Biochemist: The target is the sporulation protein YabP: MGDDMDKVKEVDNGFNHGITLVERKNIVISGVKKIESFDSEEFLMETTLGYLVIKGNELEIIKLDTYQGNVSIKGKIDSMVYLDSNNKKDNDNSLLNKLFK

The starting design is a 79-residue minibinder: GLSDAEIDAIVDKAVRLFKAFIEVYRDRAAAGDPDAPDPSNFPLSHGEEGLRSAMPGVSPEDAERILAEHRRRERELLQ

Co-folded model of the target and the binder:
Amino acid sequence: MGDDMDKVKEVDNGFNHGITLVERKNIVISGVKKIESFDSEEFLMETTLGYLVIKGNELEIIKLDTYQGNVSIKGKIDSMVYLDSNNKKDNDNSLLNKLFK
Amino acid sequence: GLSDAEIDAIVDKAVRLFKAFIEVYRDRAAAGDPDAPDPSNFPLSHGEEGLRSAMPGVSPEDAERILAEHRRRERELLQ
């Protein structure tokens, strides 16, 4: 039987999403499901509450907690914007088209 | 207790986010991004407190087994 696996299946069932920003230099994001892309000026990630874009300068990920989906980022933070228009259930990646238009 | 196969399955799922992170940095380096840091310089993911929250029914012994395997696989990814 796979009864023990039921508890294992719940490891990634999503945590509450939150953002803690300190000194405009450090940001901790919880509830991260996937990192779609990042570079020193922009991070795009999927959270349990939708896609999130963080823009800034000299951005770097400095810590991951892969069981809770926590991502710690350093750098100068300019903006944090949720992209709700295309955050449907599936692989609706039209968000990239909106970002580039 | 958890079997070795169950431990492997848990760790496979957990390292997926770290693997995606490493791949993004390597893609940036391959594209010639001068600001792409060497991923071997990143700290391994921090997992013990998060593991207890994600799997509250796991014994302390099994949690240590999961974390040890997780750290080993992250080191392999950083090679």

How does it sit on YabP?

Structural biologist: It has no reliable placement. Every structure and binding effect we discuss is computed, not measured.

Biochemist: Take it as the working design. Would glutamate in place of its Leu17, with asparagine in place of Ala54, strengthen the grip?

Structural biologist: Neither original residue has dependable contacts, and no, the predicted grip weakens. The pose stays uncertain, so contacts cannot explain why.

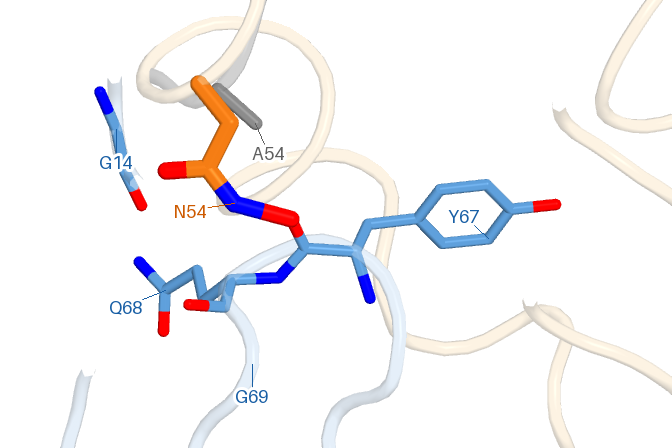
Asparagine (orange) in place of Ala54 (gray), with target Gly14, Tyr67, Gln68 and Gly69 (blue) and the old binder laid onto the new pose. Dashes in these pictures mark polar contacts in a single prediction; the text counts only contacts that most of the models share.

Biochemist: Characterise the effect of lysine in place of Ile10.

Structural biologist: Ile10 has no assignable partner. The prediction is unfavourable, again without a trustworthy pose to interpret.

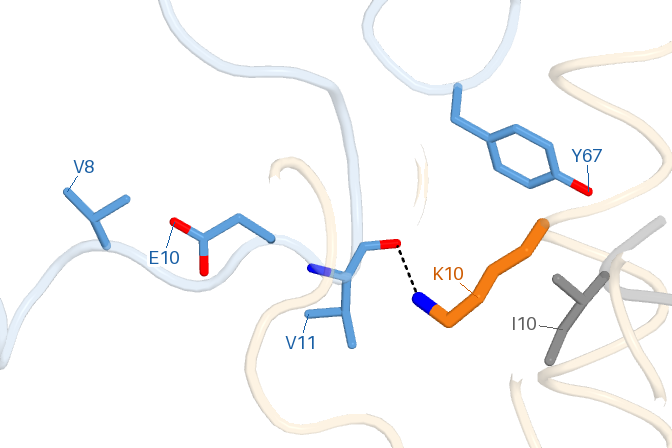
Lysine in place of Ile10, with target Val8, Glu10, Val11 and Tyr67.

Biochemist: Is alanine in place of His70 a gain, a loss or neutral?

Structural biologist: His70's contacts are likewise unknown. It is a computed loss, with placement still unresolved, so we keep the starting design.

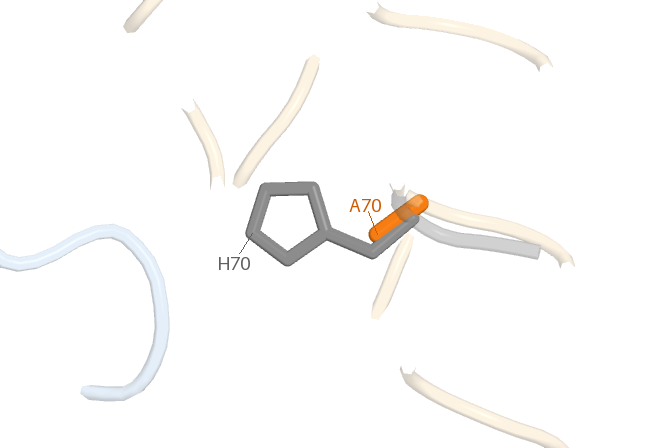
Alanine in place of His70, with the old binder overlaid on the new pose and no target residue close enough to draw.

Biochemist: Does glutamine in place of Phe18, also without a defined partner, impair binding?

Structural biologist: No, predicted binding improves, and this becomes the working design. A pose emerges, with Gln18 grazing target Leu64 and Thr66. A slimmer, polar side chain may fit better there, though such light contact explains little.

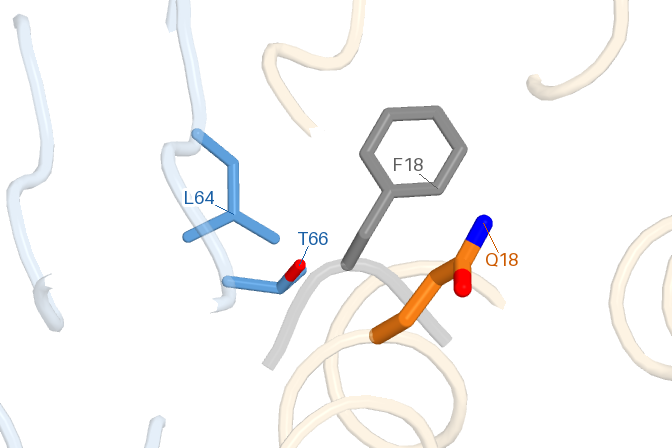
Glutamine in place of Phe18, with target Leu64 and Thr66.

Biochemist: Ala20, in the first helix, brushes target Ile35. Is serine in its place likely to hurt?

Structural biologist: No, it is expected to help, and we keep it. Ser20 rests against target Lys34 and Ile35 and hydrogen-bonds to the latter's backbone, while binder Leu17 gains contact with target Gly69. The small hydroxyl probably anchors the helix to that strand.

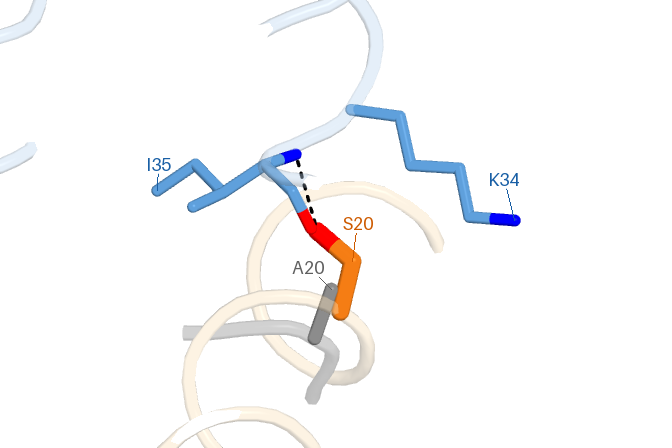
Serine in place of Ala20, with target Lys34 and Ile35.

Biochemist: The binder's loop residue Phe42 lies against target Ile61. Would tyrosine in its place tighten the grip?

Structural biologist: No, modelled binding stays roughly where it was, so Phe42 remains. Tyr42 holds no lasting contact, which leaves the tolerance unexplained.

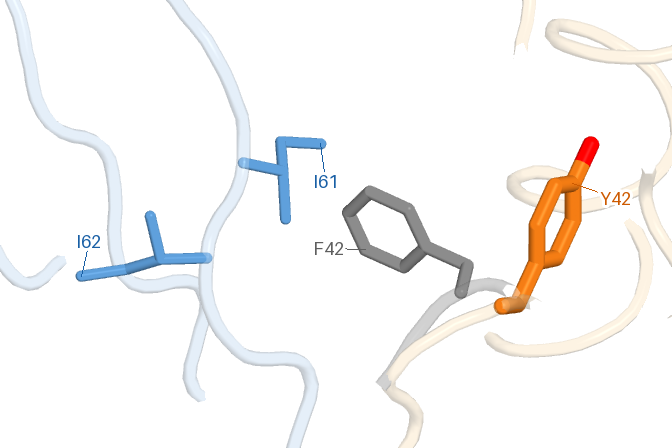
Tyrosine in place of Phe42, with target Ile61 and Ile62.

Biochemist: What is the effect of tryptophan in place of Ser59, a loop residue without a stable target contact?

Structural biologist: Neutral in the prediction, so we leave it out. Tryptophan also finds no lasting partner, so its bulk probably adds nothing to the interface.

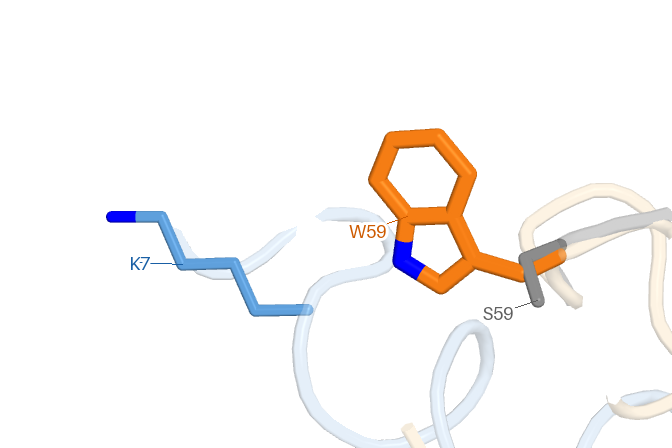
Tryptophan in place of Ser59, with target Lys7.

Biochemist: How would you label aspartate in place of Val24, with arginine in place of Ser45?

Structural biologist: Val24, in the first helix, nestles against target Ile35, Ser37 and Phe38. Ser45, in a loop, forms backbone-to-backbone hydrogen bonds with target Leu64 and Thr66. This candidate is a predicted loss. Asp24 touches target Ser37 and hydrogen-bonds to the Phe38 backbone, but Arg45 disengages and binder Tyr25 leaves target Phe38. Charge on a hydrophobic patch or the lost backbone pairing could be responsible.

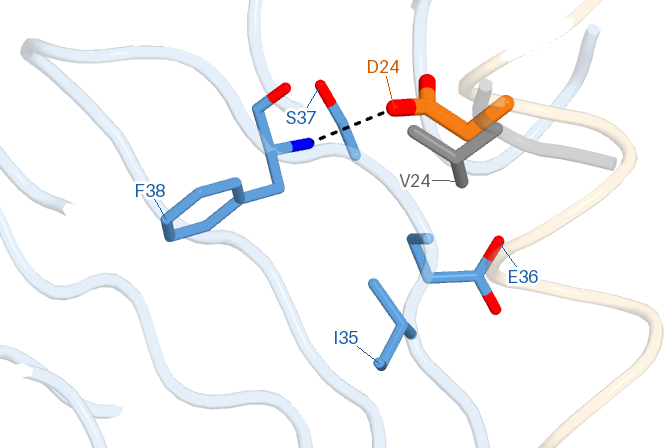
Aspartate in place of Val24, with target Ile35, Glu36, Ser37 and Phe38.

Biochemist: Does histidine in place of Leu2, which skims target Lys7, impair binding?

Structural biologist: No, computed binding is left intact. His2 makes no persistent contact, suggesting this end of the binder contributes little. The working design keeps Leu2.

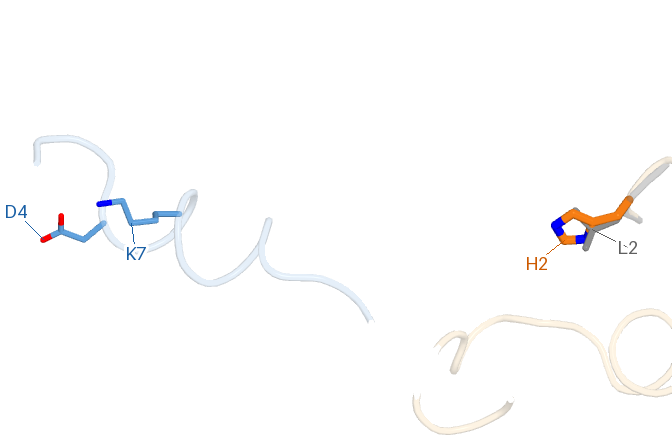
Histidine in place of Leu2, with target Asp4 and Lys7.

Biochemist: Could alanine in place of Tyr25, with arginine in place of Asp27, hurt the interaction?

Structural biologist: Both sit in the first helix, Tyr25 against target Phe38 and Asp27 without a regular partner. The pair is predicted to help and is carried forward. Ala25 only brushes target Phe38, and Arg27 target Glu36, but binder Arg28 and Pro37 now settle against Phe38. Removing the ring may make room, and the charge reversal may suit the acidic Glu36; their contributions cannot be separated.

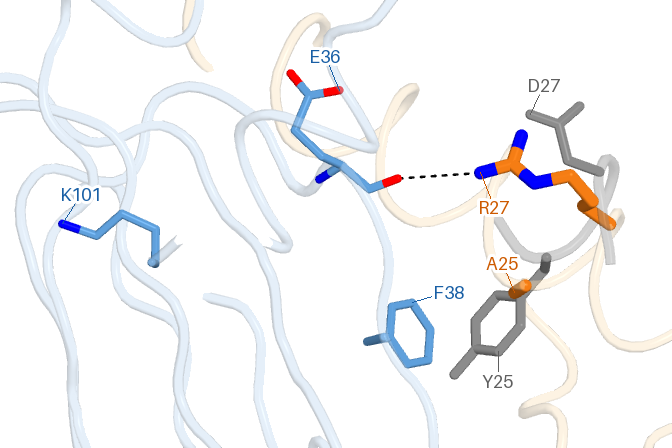
Alanine in place of Tyr25 and arginine in place of Asp27, with target Glu36, Phe38 and Lys101.

Biochemist: Would phenylalanine in place of Leu44, a loop residue resting on target Leu64, strengthen the grip?

Structural biologist: Yes, modelled binding strengthens, and the edit joins the working design. Phe44 keeps that partner, while binder Phe42 gains contact with it too and binder Gln18 presses against target Thr66. The larger ring plausibly fills out a hydrophobic cluster.

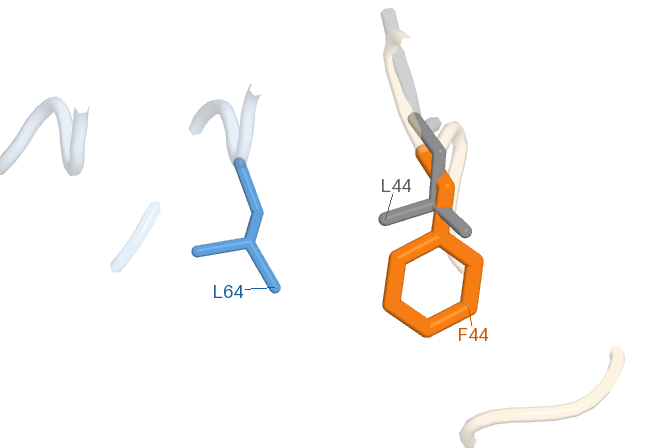
Phenylalanine in place of Leu44, with target Leu64.

Biochemist: Characterise methionine in place of Phe42, which now spans target Ile61, Ile62, Lys63 and Leu64.

Structural biologist: Unfavourable: predicted binding suffers. Met42 loses hold of that strand and binder Leu17 leaves target Lys33, although binder Pro43 gains a backbone hydrogen bond with target Leu64. Losing the ring's broad packing probably matters. Tyrosine was tolerated, but in an earlier design where this position touched less of the strand.

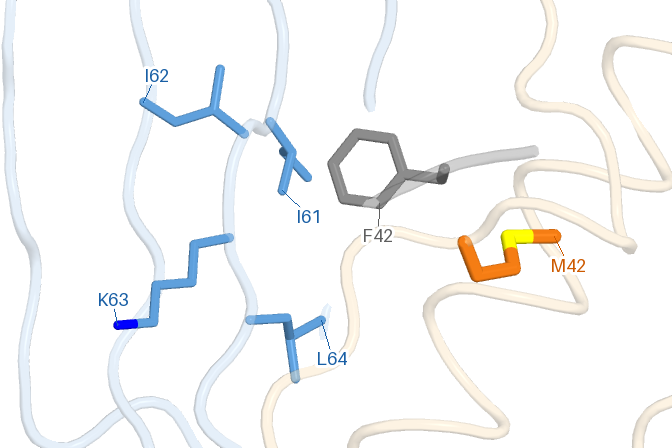
Methionine in place of Phe42, with target Ile61, Ile62, Lys63 and Leu64.

Biochemist: Gain, loss or neutral for methionine in place of His70?

Structural biologist: His70, in the second helix, leans on target Tyr67 and hydrogen-bonds to it. The edit is a computed loss. Met70 touches target Thr66 and Tyr67 without that bond, and binder Gln18 leaves Thr66. New contacts elsewhere, including binder Leu17 with target Val71, do not compensate. Histidine's polar ring may suit this spot better.

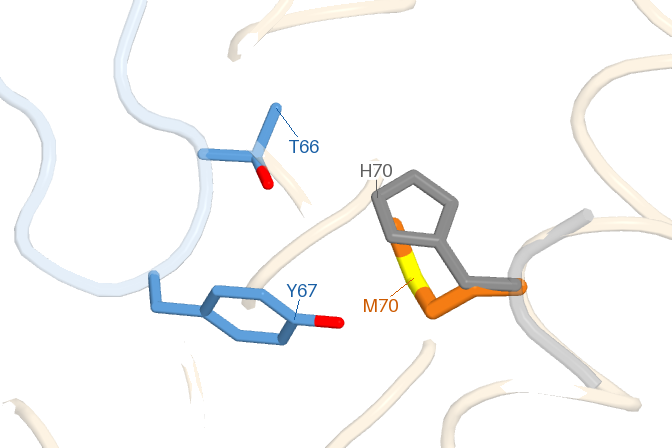
Methionine in place of His70, with target Thr66 and Tyr67.

Biochemist: Does glutamine in place of Ala54, a loop residue against target Tyr67 and Gln68, impair binding?

Structural biologist: Yes, predicted binding is impaired. Gln54 keeps both partners and adds target Phe15, while binder Met55 and His70 reach target Val11 and Thr66, respectively. Those added contacts don't explain the loss; perhaps a polar amide is costly to bury here.

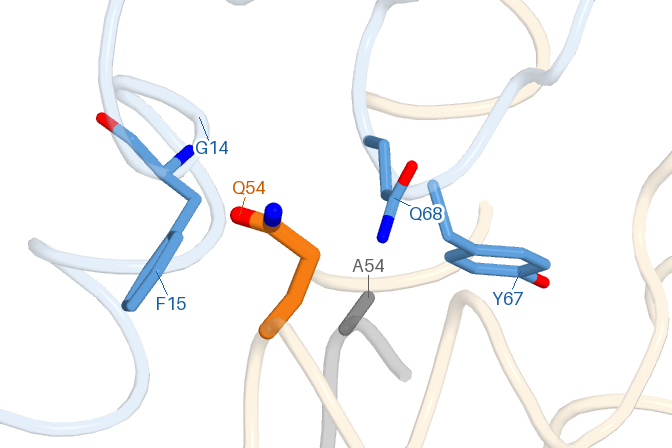
Glutamine in place of Ala54, with target Gly14, Phe15, Tyr67 and Gln68.

Biochemist: Is leucine in place of His46, with serine in place of Ala54, likely to hurt?

Structural biologist: Both original loop residues touch target Tyr67, and Ala54 also meets target Gln68. Yes, the pair is expected to hurt. Ser54 retains alanine's partners, while Leu46 shifts to target Thr66. That shift or the added polarity at position 54 might be the cause.

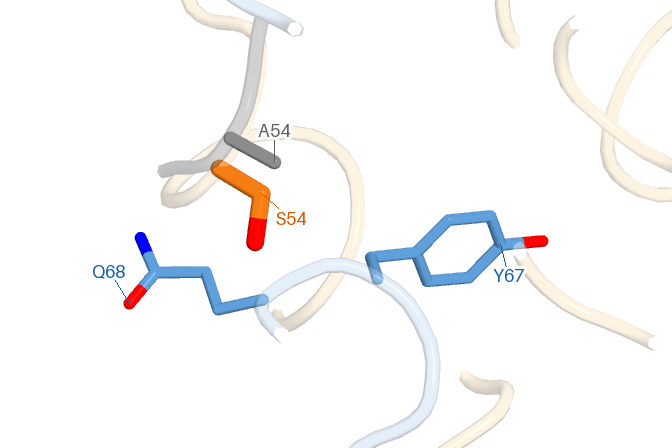
Serine in place of Ala54, with target Tyr67 and Gln68 and the old binder overlaid on the new pose.

Biochemist: Would isoleucine in place of Ala54, with arginine in place of Ile66, strengthen the grip?

Structural biologist: Ala54 still meets target Tyr67 and Gln68, and Ile66 reaches Tyr67 from the second helix. Yes, predicted binding strengthens, and both edits stay. Both new residues contact target Tyr67, which gains binder Ile10 as a neighbour and loses binder Ala14, His46 and Leu67. Binder Ser45 and His46 gain hydrogen bonds to target Asp65 and Thr66, respectively. Repacking around the tyrosine may seat the loop better, but neither edit can take sole credit.

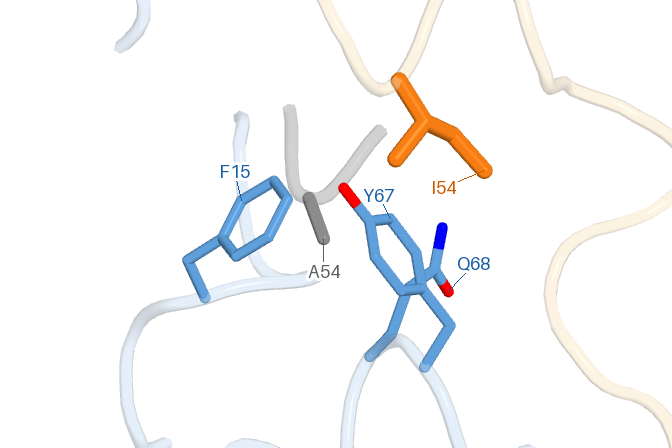
Isoleucine in place of Ala54, with target Phe15, Tyr67 and Gln68 and the old binder overlaid on the new pose.

Biochemist: Which candidate ranks best overall?

Structural biologist: That one, with a confidently modelled interface and far better predicted binding than the start. It carries Gln18, Ser20, Ala25, Arg27, Phe44, Ile54 and Arg66: GLSDAEIDAIVDKAVRLQKSFIEVARRRAAAGDPDAPDPSNFPFSHGEEGLRSIMPGVSPEDAERRLAEHRRRERELLQ

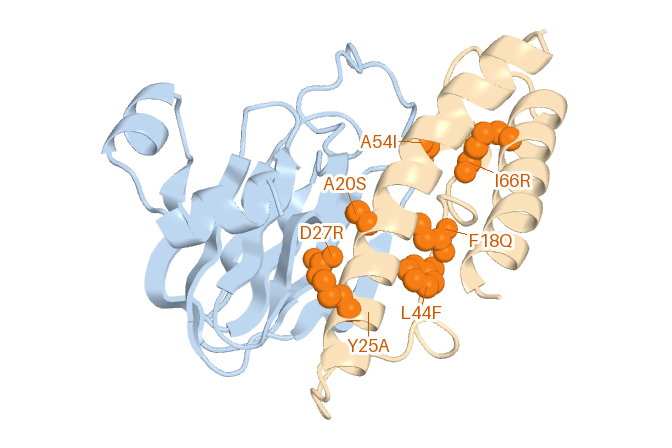
The final complex, with the target pale blue, the binder pale orange and side chains that differ from the start as orange spheres.

Biochemist: So what does YabP want from a binder?

Structural biologist: The predictions favour a helix along target Lys33 to Phe38, bearing hydrophobic Leu17, Phe21 and Val24 and a small hydrogen-bonding Ser20. At either end, binder Arg16 forms a salt bridge with target Glu46, and binder Arg28 bonds to the backbone of target Phe38.

Along target Ile61 to Thr66, they favour phenylalanines at binder positions 42 and 44, backbone pairing through Ser45, and glutamine over phenylalanine at 18. Target Tyr67 is best surrounded by binder Ile10, Ile54, Met55 and Arg66.

They disfavour methionine at binder position 42, lysine at 10, and alanine or methionine at 70. Polar residues at 54 also look risky, though only glutamine is judged alone, as does placing charges at 24 and 45 together.